The target is the bacterial crossover junction endodeoxyribonuclease RuvC.

Target sequence: MRILGLDPGIRCTGYGLIAVHSREPTLVDYGTITPPPDATMGERLAVLYDDLAQLIDMTKPDELAIEATFYGINVKSALILGQAKGVALLCAAHHRLPAAEYAPRKVKLATTGNGRAAKEQVQYMVQRILNMDHPPQPMDASDALAVAICHHQQRRLAGVGLSAKIPGA

Starting minibinder: SERRALVKEIIDLLEIVKEWLRRIIASLQRRVRRLRAEGSGGAAKAARNAEGEIRRTRAEIAARQARQDELARWLRAN

Predicted structure:
């Protein structure tokens, strides 16, 4: 089974692809979708959609996981993040790909055991969990891998019935 | 073994990702051609930016190749 994690952004969207065979996830690939810096908002969203659609068609992930947060940020930032996330969710729906959303605190908790971990602590734990020789770069791709790991953890807990009984998981 | 089968699958998936990255390069090359045909100063700057993205994407393909080579060595040793 393959999980595609996303950290959506207008300037840079991180992706992380992991394979799950047992209890342990394995790194397949990670990277970014980076629209041209001089593109209009509409062009950036089109590049994100087109590149993500091709990635999904070609690698055939079984499930998608996306970071979902607009907590306490200004309206402009919330709208910008919502646009990229909305395109990613639309793309998943067009491919009939099950998609789950995770709050940043849950992603941090799943990867580090600390819902308030710094991004560098998350990055270190992603490296250790996926048995990588070096920390994943850039940070957007590291965050996307963390989202995929979080989804794996939540799926595994749901499979044994624990997720339904753990508030805030 | 299950670990060997998974590593072979990852090598195959990385080949697919490289093909996806090659398609991104092709799209960027078409964008460069269109921008160069426009000929304005703004189009020239945008074309240089797109050429930079092509170089970065080629480096990403090389990184996946290096990782496939490492995984292939692991298969021979295990």
């Amino acid at each position: 089974m393959r999980i595609l994690g996303l950290d959506p952004g207008i300037r840079c969207t991180g992706y992380g692809l992991i394979a799950v065979h047992s209890r342990e996830p394995t790194l397949v690939d990670y990277g970014t979708i980076t629209p041209p810096p001089d593109a209009t908002m509409g062009e950036r969203l089109a590049v994100l959609y087109d590149d993500l659609a091709q990635l999904i068609d070609m690698t055939k992930p079984d499930e998608l996981a996306i970071e979902a947060t607009f907590y306490g940020i200004n309206v402009k930032s919330a709208l910008i993040l919502g646009q990229a996330k909305g395109v990613a969710l639309l793309c998943a729906a067009h491919h009939r790909l099950p998609a789950a959303e995770y709050a940043p605190r849950k992603v941090k908790l799943a990867t580090t055991g600390n819902g308030r971990a710094a991004k560098e602590q998350v990055q270190y734990m992603v490296q250790r969990i996926l048995n990588m020789d070096h920390p994943p770069q850039p940070m957007d791709a590291s965050d996307a891998l963390a989202v995929a790991i979080c989804h794996h953890q939540q799926r595994r807990l749901a499979g044994v019935g624990l997720s339904a009984k753990i508030p805030g998981a | 073994s299950e670990r060997r089968a998974l590593v072979k699958e990852i090598i195959d998936l990385l080949e697919i990702v490289k093909e996806w990255l090659r398609r991104i390069i092709a799209s960027l090359q078409r964008r460069v051609r269109r921008l160069r045909a426009e000929g304005s100063g703004g189009a020239a700057k945008a074309a240089r930016n797109a050429e930079g993205e092509i170089r970065r994407t080629r480096a990403e393909i090389a990184a996946r190749q290096a990782r496939q080579d490492e995984l292939a060595r692991w298969l021979r040793a295990n």

All structures and outcomes here are computed rather than measured, so real binding may differ.

Relative to the starting design, the first trial, E2R/W20V, is predicted to weaken the association with the target. W20, on the binder's first helix, lies against target Y15, I33, D51, Q54, L55 and M58 and hydrogen-bonds to the D51 backbone, whereas binder E2 only grazes target H21. The variant has no reliable placement on the target. Valine can neither cover that patch nor make that bond, a likely cause, though the two replacements are not separated.

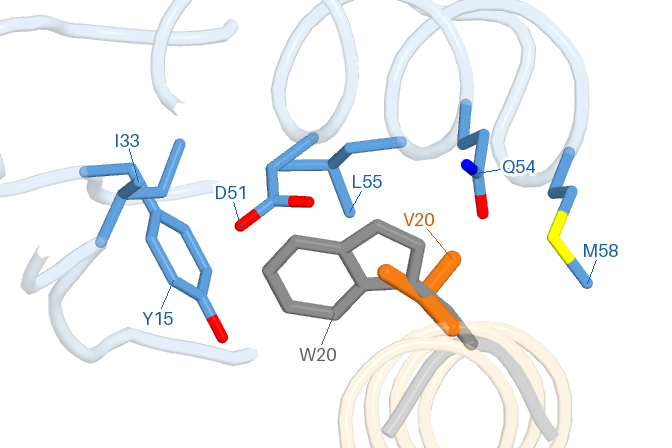
W20V laid onto the earlier pose, with the old side chain gray, the new one orange, and target Y15, I33, D51, Q54, L55 and M58 blue. In every panel, a dashed line is a polar contact in that particular model; some don't hold up in repeat predictions, and the text doesn't count them.

Next comes the binder carrying G42A, which is expected to underperform the working design, still the starting sequence. G42 sits in a binder loop without lasting target contact, yet with alanine the docking becomes uncertain. The contacts do not explain why.

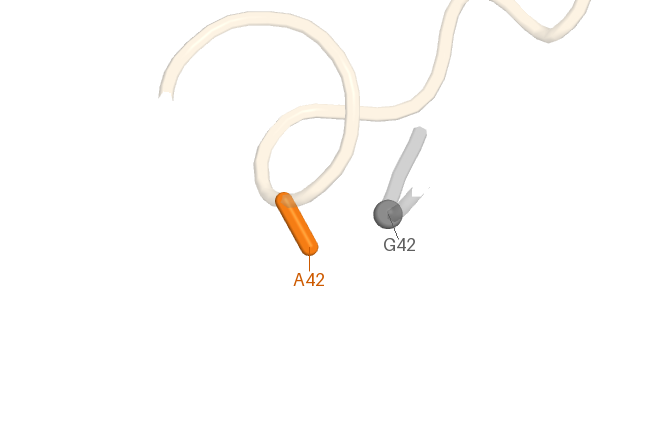
G42A, with no target residue near enough to draw.

In terms of predicted binding, L6I makes the binder far superior to the working design. Leucine at this first-helix position rests on target T26; isoleucine reaches both T26 and H21, while binder N49 loses its contact with target P37. Branching closer to the backbone may fit these target strands better while keeping the side chain hydrophobic. L6I is carried forward.

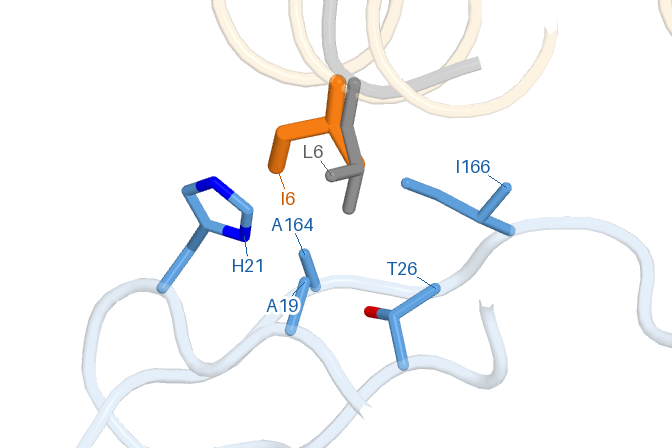
L6I among target A19, H21, T26, A164 and I166.

The E53H variant's predicted affinity decreases sharply. On the binder's second helix, glutamate only brushes target T34, and histidine settles against it. Elsewhere, binder E9 loses its salt bridge to target R2, and binder E19 and W20 lose contact with target M58 and I33, respectively. In this background, those losses seem to outweigh the local gain.

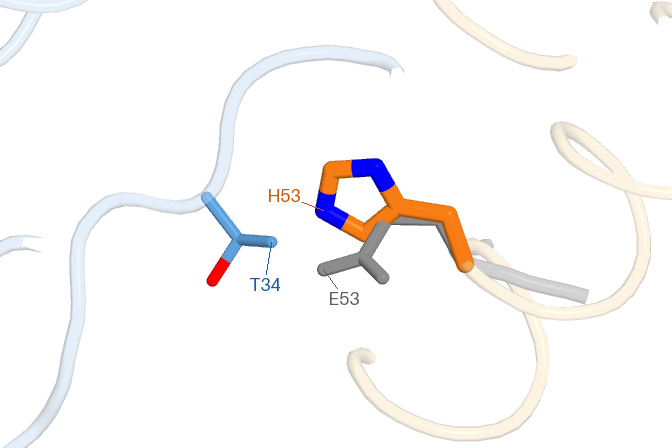
E53H beside target T34.

Compared with the working design, I24V/R67K greatly weakens the modelled association. Binder I24 had leaned on target D51, while binder R67 lay against target L27 and hydrogen-bonded to the backbone of L27 and V28. No dependable complex emerges for the variant. Valine has less reach, and lysine lacks arginine's broad array of hydrogen-bond donors, so either could be responsible.

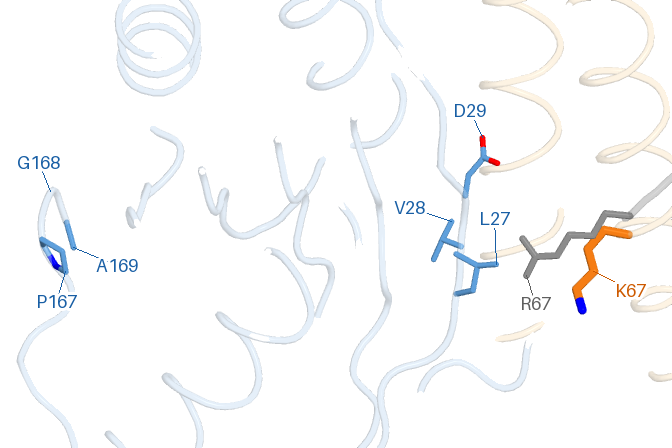
R67K near target L27, V28, D29, P167, G168 and A169.

The binder carrying E2D/E9L is predicted to fall far short of the working design, and its position on the target is unresolved. Binder E2 had only skimmed target H21, but binder E9 hydrogen-bonded to that histidine and formed a salt bridge with target R2. Leucine can do neither, making it the likelier cause, although E2D may contribute.

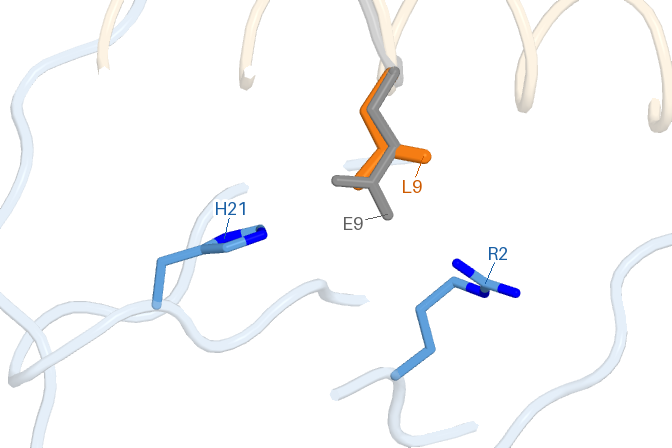
E9L laid onto the earlier pose, beside target R2 and H21.

For binding the target, A59G/Q65K is expected to make the binder superior to the working design. Neither second-helix position keeps a target contact before or after, so the contacts offer no explanation, and neither replacement can take the credit alone. Both join L6I in the working design.

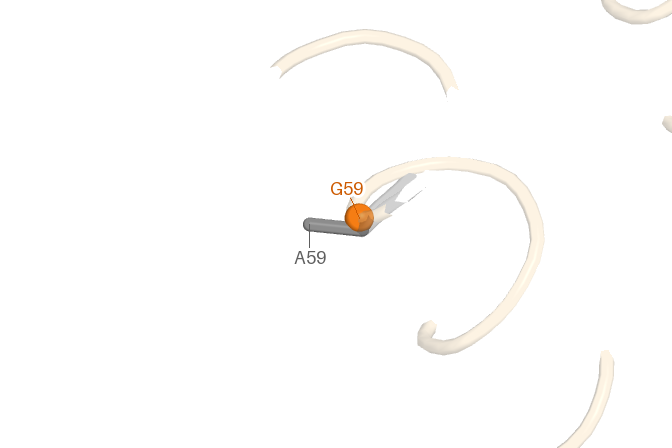
A59G, with no target residue within drawing distance.

The N49D variant's computed affinity drops steeply. Binder N49, on the second helix, has no persistent contact in the working design, and aspartate only grazes target P37. A new negative charge near target D38 could be unfavorable, but that is an inference from proximity alone.

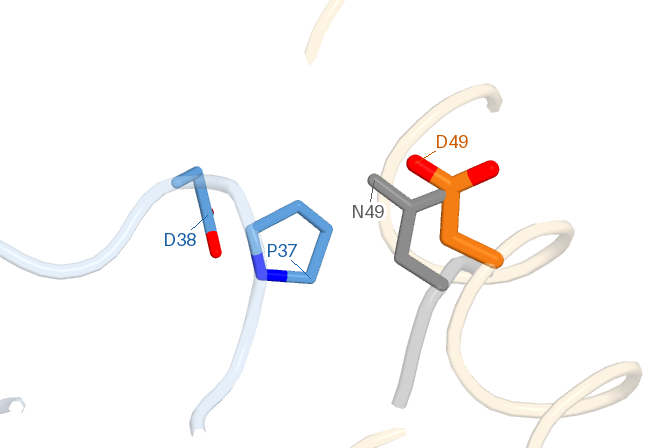
N49D near target P37 and D38.

Against the working design, E19N/R23M is predicted to weaken the association considerably. Binder E19 and R23, a helical turn apart, both pressed against target M58, and the variant cannot be placed with confidence. Long charged side chains can pack through their carbon stems while their tips stay in water, and this pair of replacements may upset that arrangement.

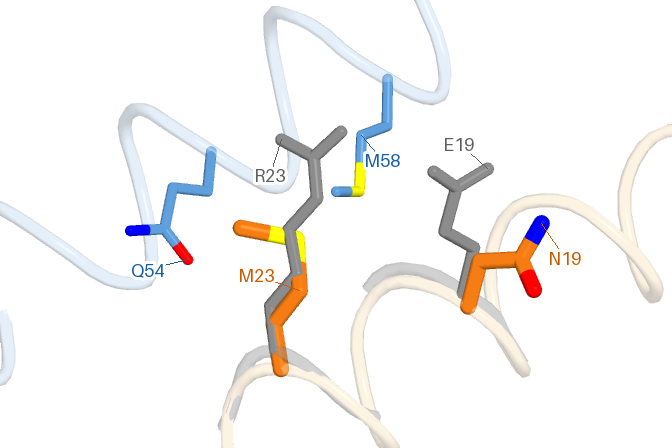
E19N and R23M beside target Q54 and M58.

With E2Q/I6Q, the binder is expected to underperform the working design by a wide margin. In the working design, binder E2 now hydrogen-bonds to target S22 and binder I6 rests on target H21; the variant finds no convincing fit. Glutamine removes the charge at one position and makes the other polar. Losing the hydrophobic contact plausibly matters, given the response to L6I, but is not isolated here.

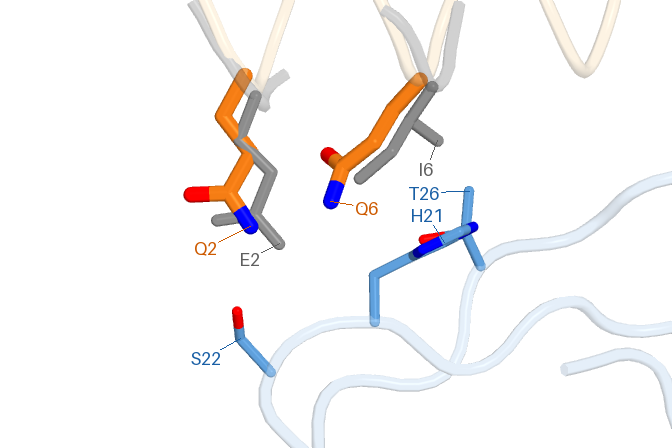
E2Q and I6Q laid onto the earlier pose, with target H21, S22 and T26.

In terms of modelled binding, L35G/E53H makes the binder superior to the working design. Position 35, on the binder's first helix, holds no stable target contact as either residue, while H53 again turns a glancing contact with target T34 into packing. This time binder L13 gains contact with target T59, binder R31 forms a salt bridge with target E43, and binder N49 returns to target P37. Since E53H fared poorly earlier, its effect may depend on L35G or A59G/Q65K, or L35G may supply the benefit itself. Both replacements are kept.

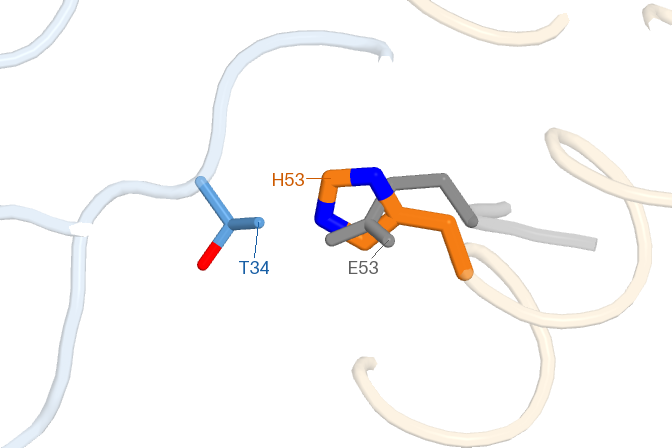
E53H, from the L35G/E53H variant, beside target T34.

The I16F/R64K variant's predicted affinity decreases greatly. At binder position 16, phenylalanine touches target M58 as isoleucine did. At position 64, lysine preserves the salt bridge to target D29 and the hydrogen bond to the target's Y30 backbone, and packs against D29, but loses the hydrogen bond to target Y15. Binder V17, E19 and W20 also part from target D29, M58 and I33, respectively. The bulkier ring may displace the first helix, or lysine may be unable to span arginine's partners.

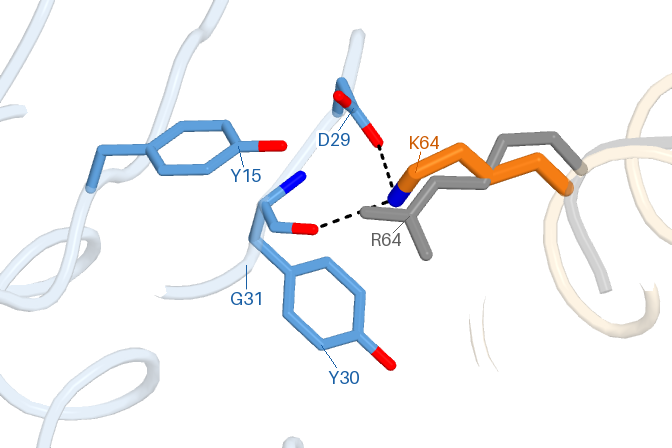
R64K with target Y15, D29, Y30 and G31.

The binder carrying G42A, tried on the current background, roughly matches the working design in predicted binding. Neither glycine nor alanine engages the target steadily from this loop. The earlier penalty therefore seems to depend on the surrounding sequence. The replacement is not kept.

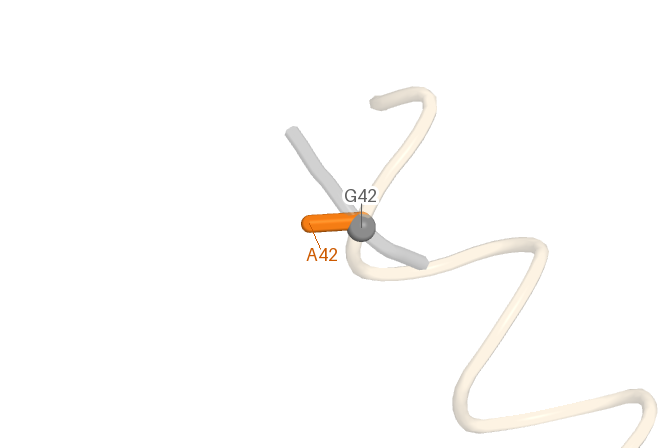
G42A in the later background, with no target residue close enough to draw.

Relative to the working design, R3T/L13W severely weakens the computed association. Binder R3 had no regular target partner, but binder L13 nestled among target R2, V28 and T59. The variant has no trustworthy docking. Tryptophan may be too large for that space, although an effect of R3T cannot be excluded.

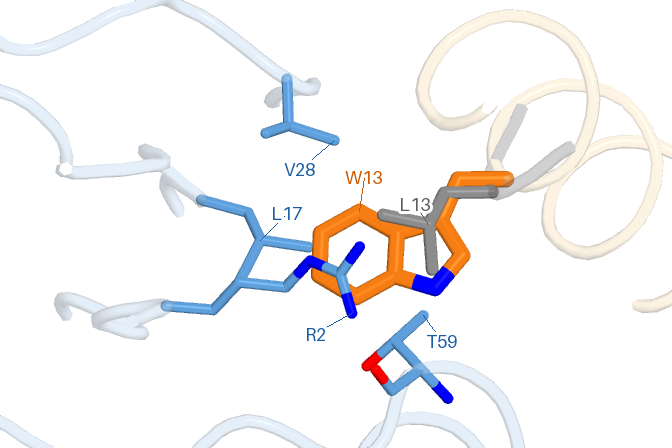
L13W among target R2, L17, V28 and T59.

Carrying E2R/L71K, the binder is predicted to perform far below the working design. Binder E2 had only brushed target H21 and S22, and L71, on the binder's second helix, had no lasting target contact, yet the variant's placement is uncertain. Both replacements make the binder more positive, but the contacts give no clear explanation.

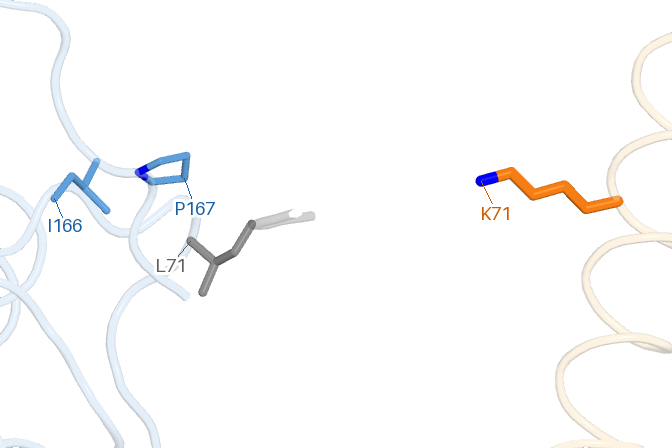
L71K laid onto the earlier pose, near target I166 and P167.

As for expected binding, A44L/E60G makes the binder far inferior to the working design. Neither second-helix residue had a consistent target contact, and the variant yields no reliable complex. Glycine could loosen the helix or leucine could crowd its neighbors, but the contacts cannot settle this.

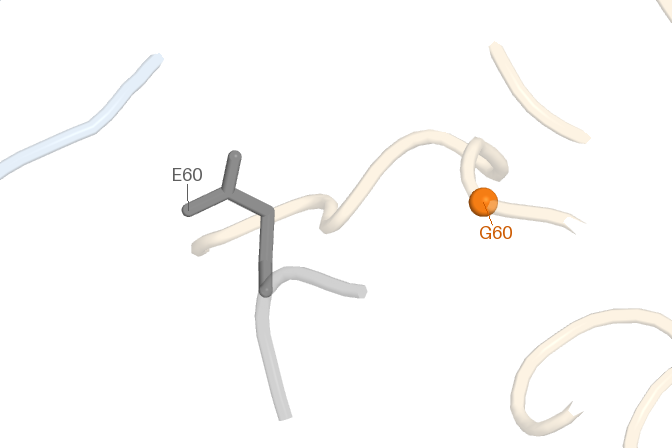
E60G laid onto the earlier pose, with no target residue near enough to draw.

The best design overall is thus L6I/L35G/E53H/A59G/Q65K. It has a confidently modelled interface and is predicted to bind far better than the starting design.

Final sequence: SERRAIVKEIIDLLEIVKEWLRRIIASLQRRVRRGRAEGSGGAAKAARNAEGHIRRTRGEIAARKARQDELARWLRAN

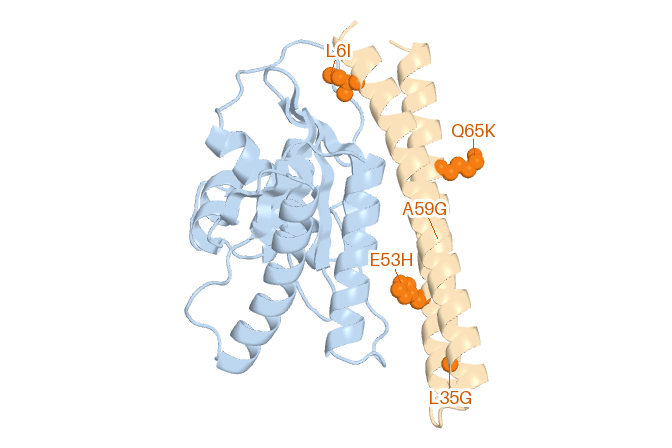
The final complex, with the target pale blue, the binder pale orange and side chains that differ from the start as orange spheres.

The predictions favor a first helix that presents a hydrophobic face to RuvC. Its broadest contact comes from W20, a large aromatic hydrogen-bond donor on the target patch around Y15, I33, D51 and M58. Aliphatic side chains at binder positions 6, 10, 13, 14, 16, 17 and 24 extend that face, and isoleucine at 6 is the only gain traced to a single replacement. Long charged residues border it: binder E9 pairs with target R2, binder R31 with target E43, and binder E19 and R23 lie against target M58. On the second helix, the predictions favor arginines at 64 and 67, which bond to target Y15 and the strand from L27 to Y30. Histidine at 53 adds packing on target T34, but is favored only alongside the other retained replacements.

The predictions argue against shrinking binder W20 or I24, putting aromatic bulk at 13 or 16, making 6 polar, removing the charges at 9, 19 and 23, exchanging R64 or R67 for lysine, and placing aspartate at 49. Except for the last, these cautions come from paired replacements and remain inferences. Positions without steady target contacts also deserve care, since changing them moves predicted binding in both directions.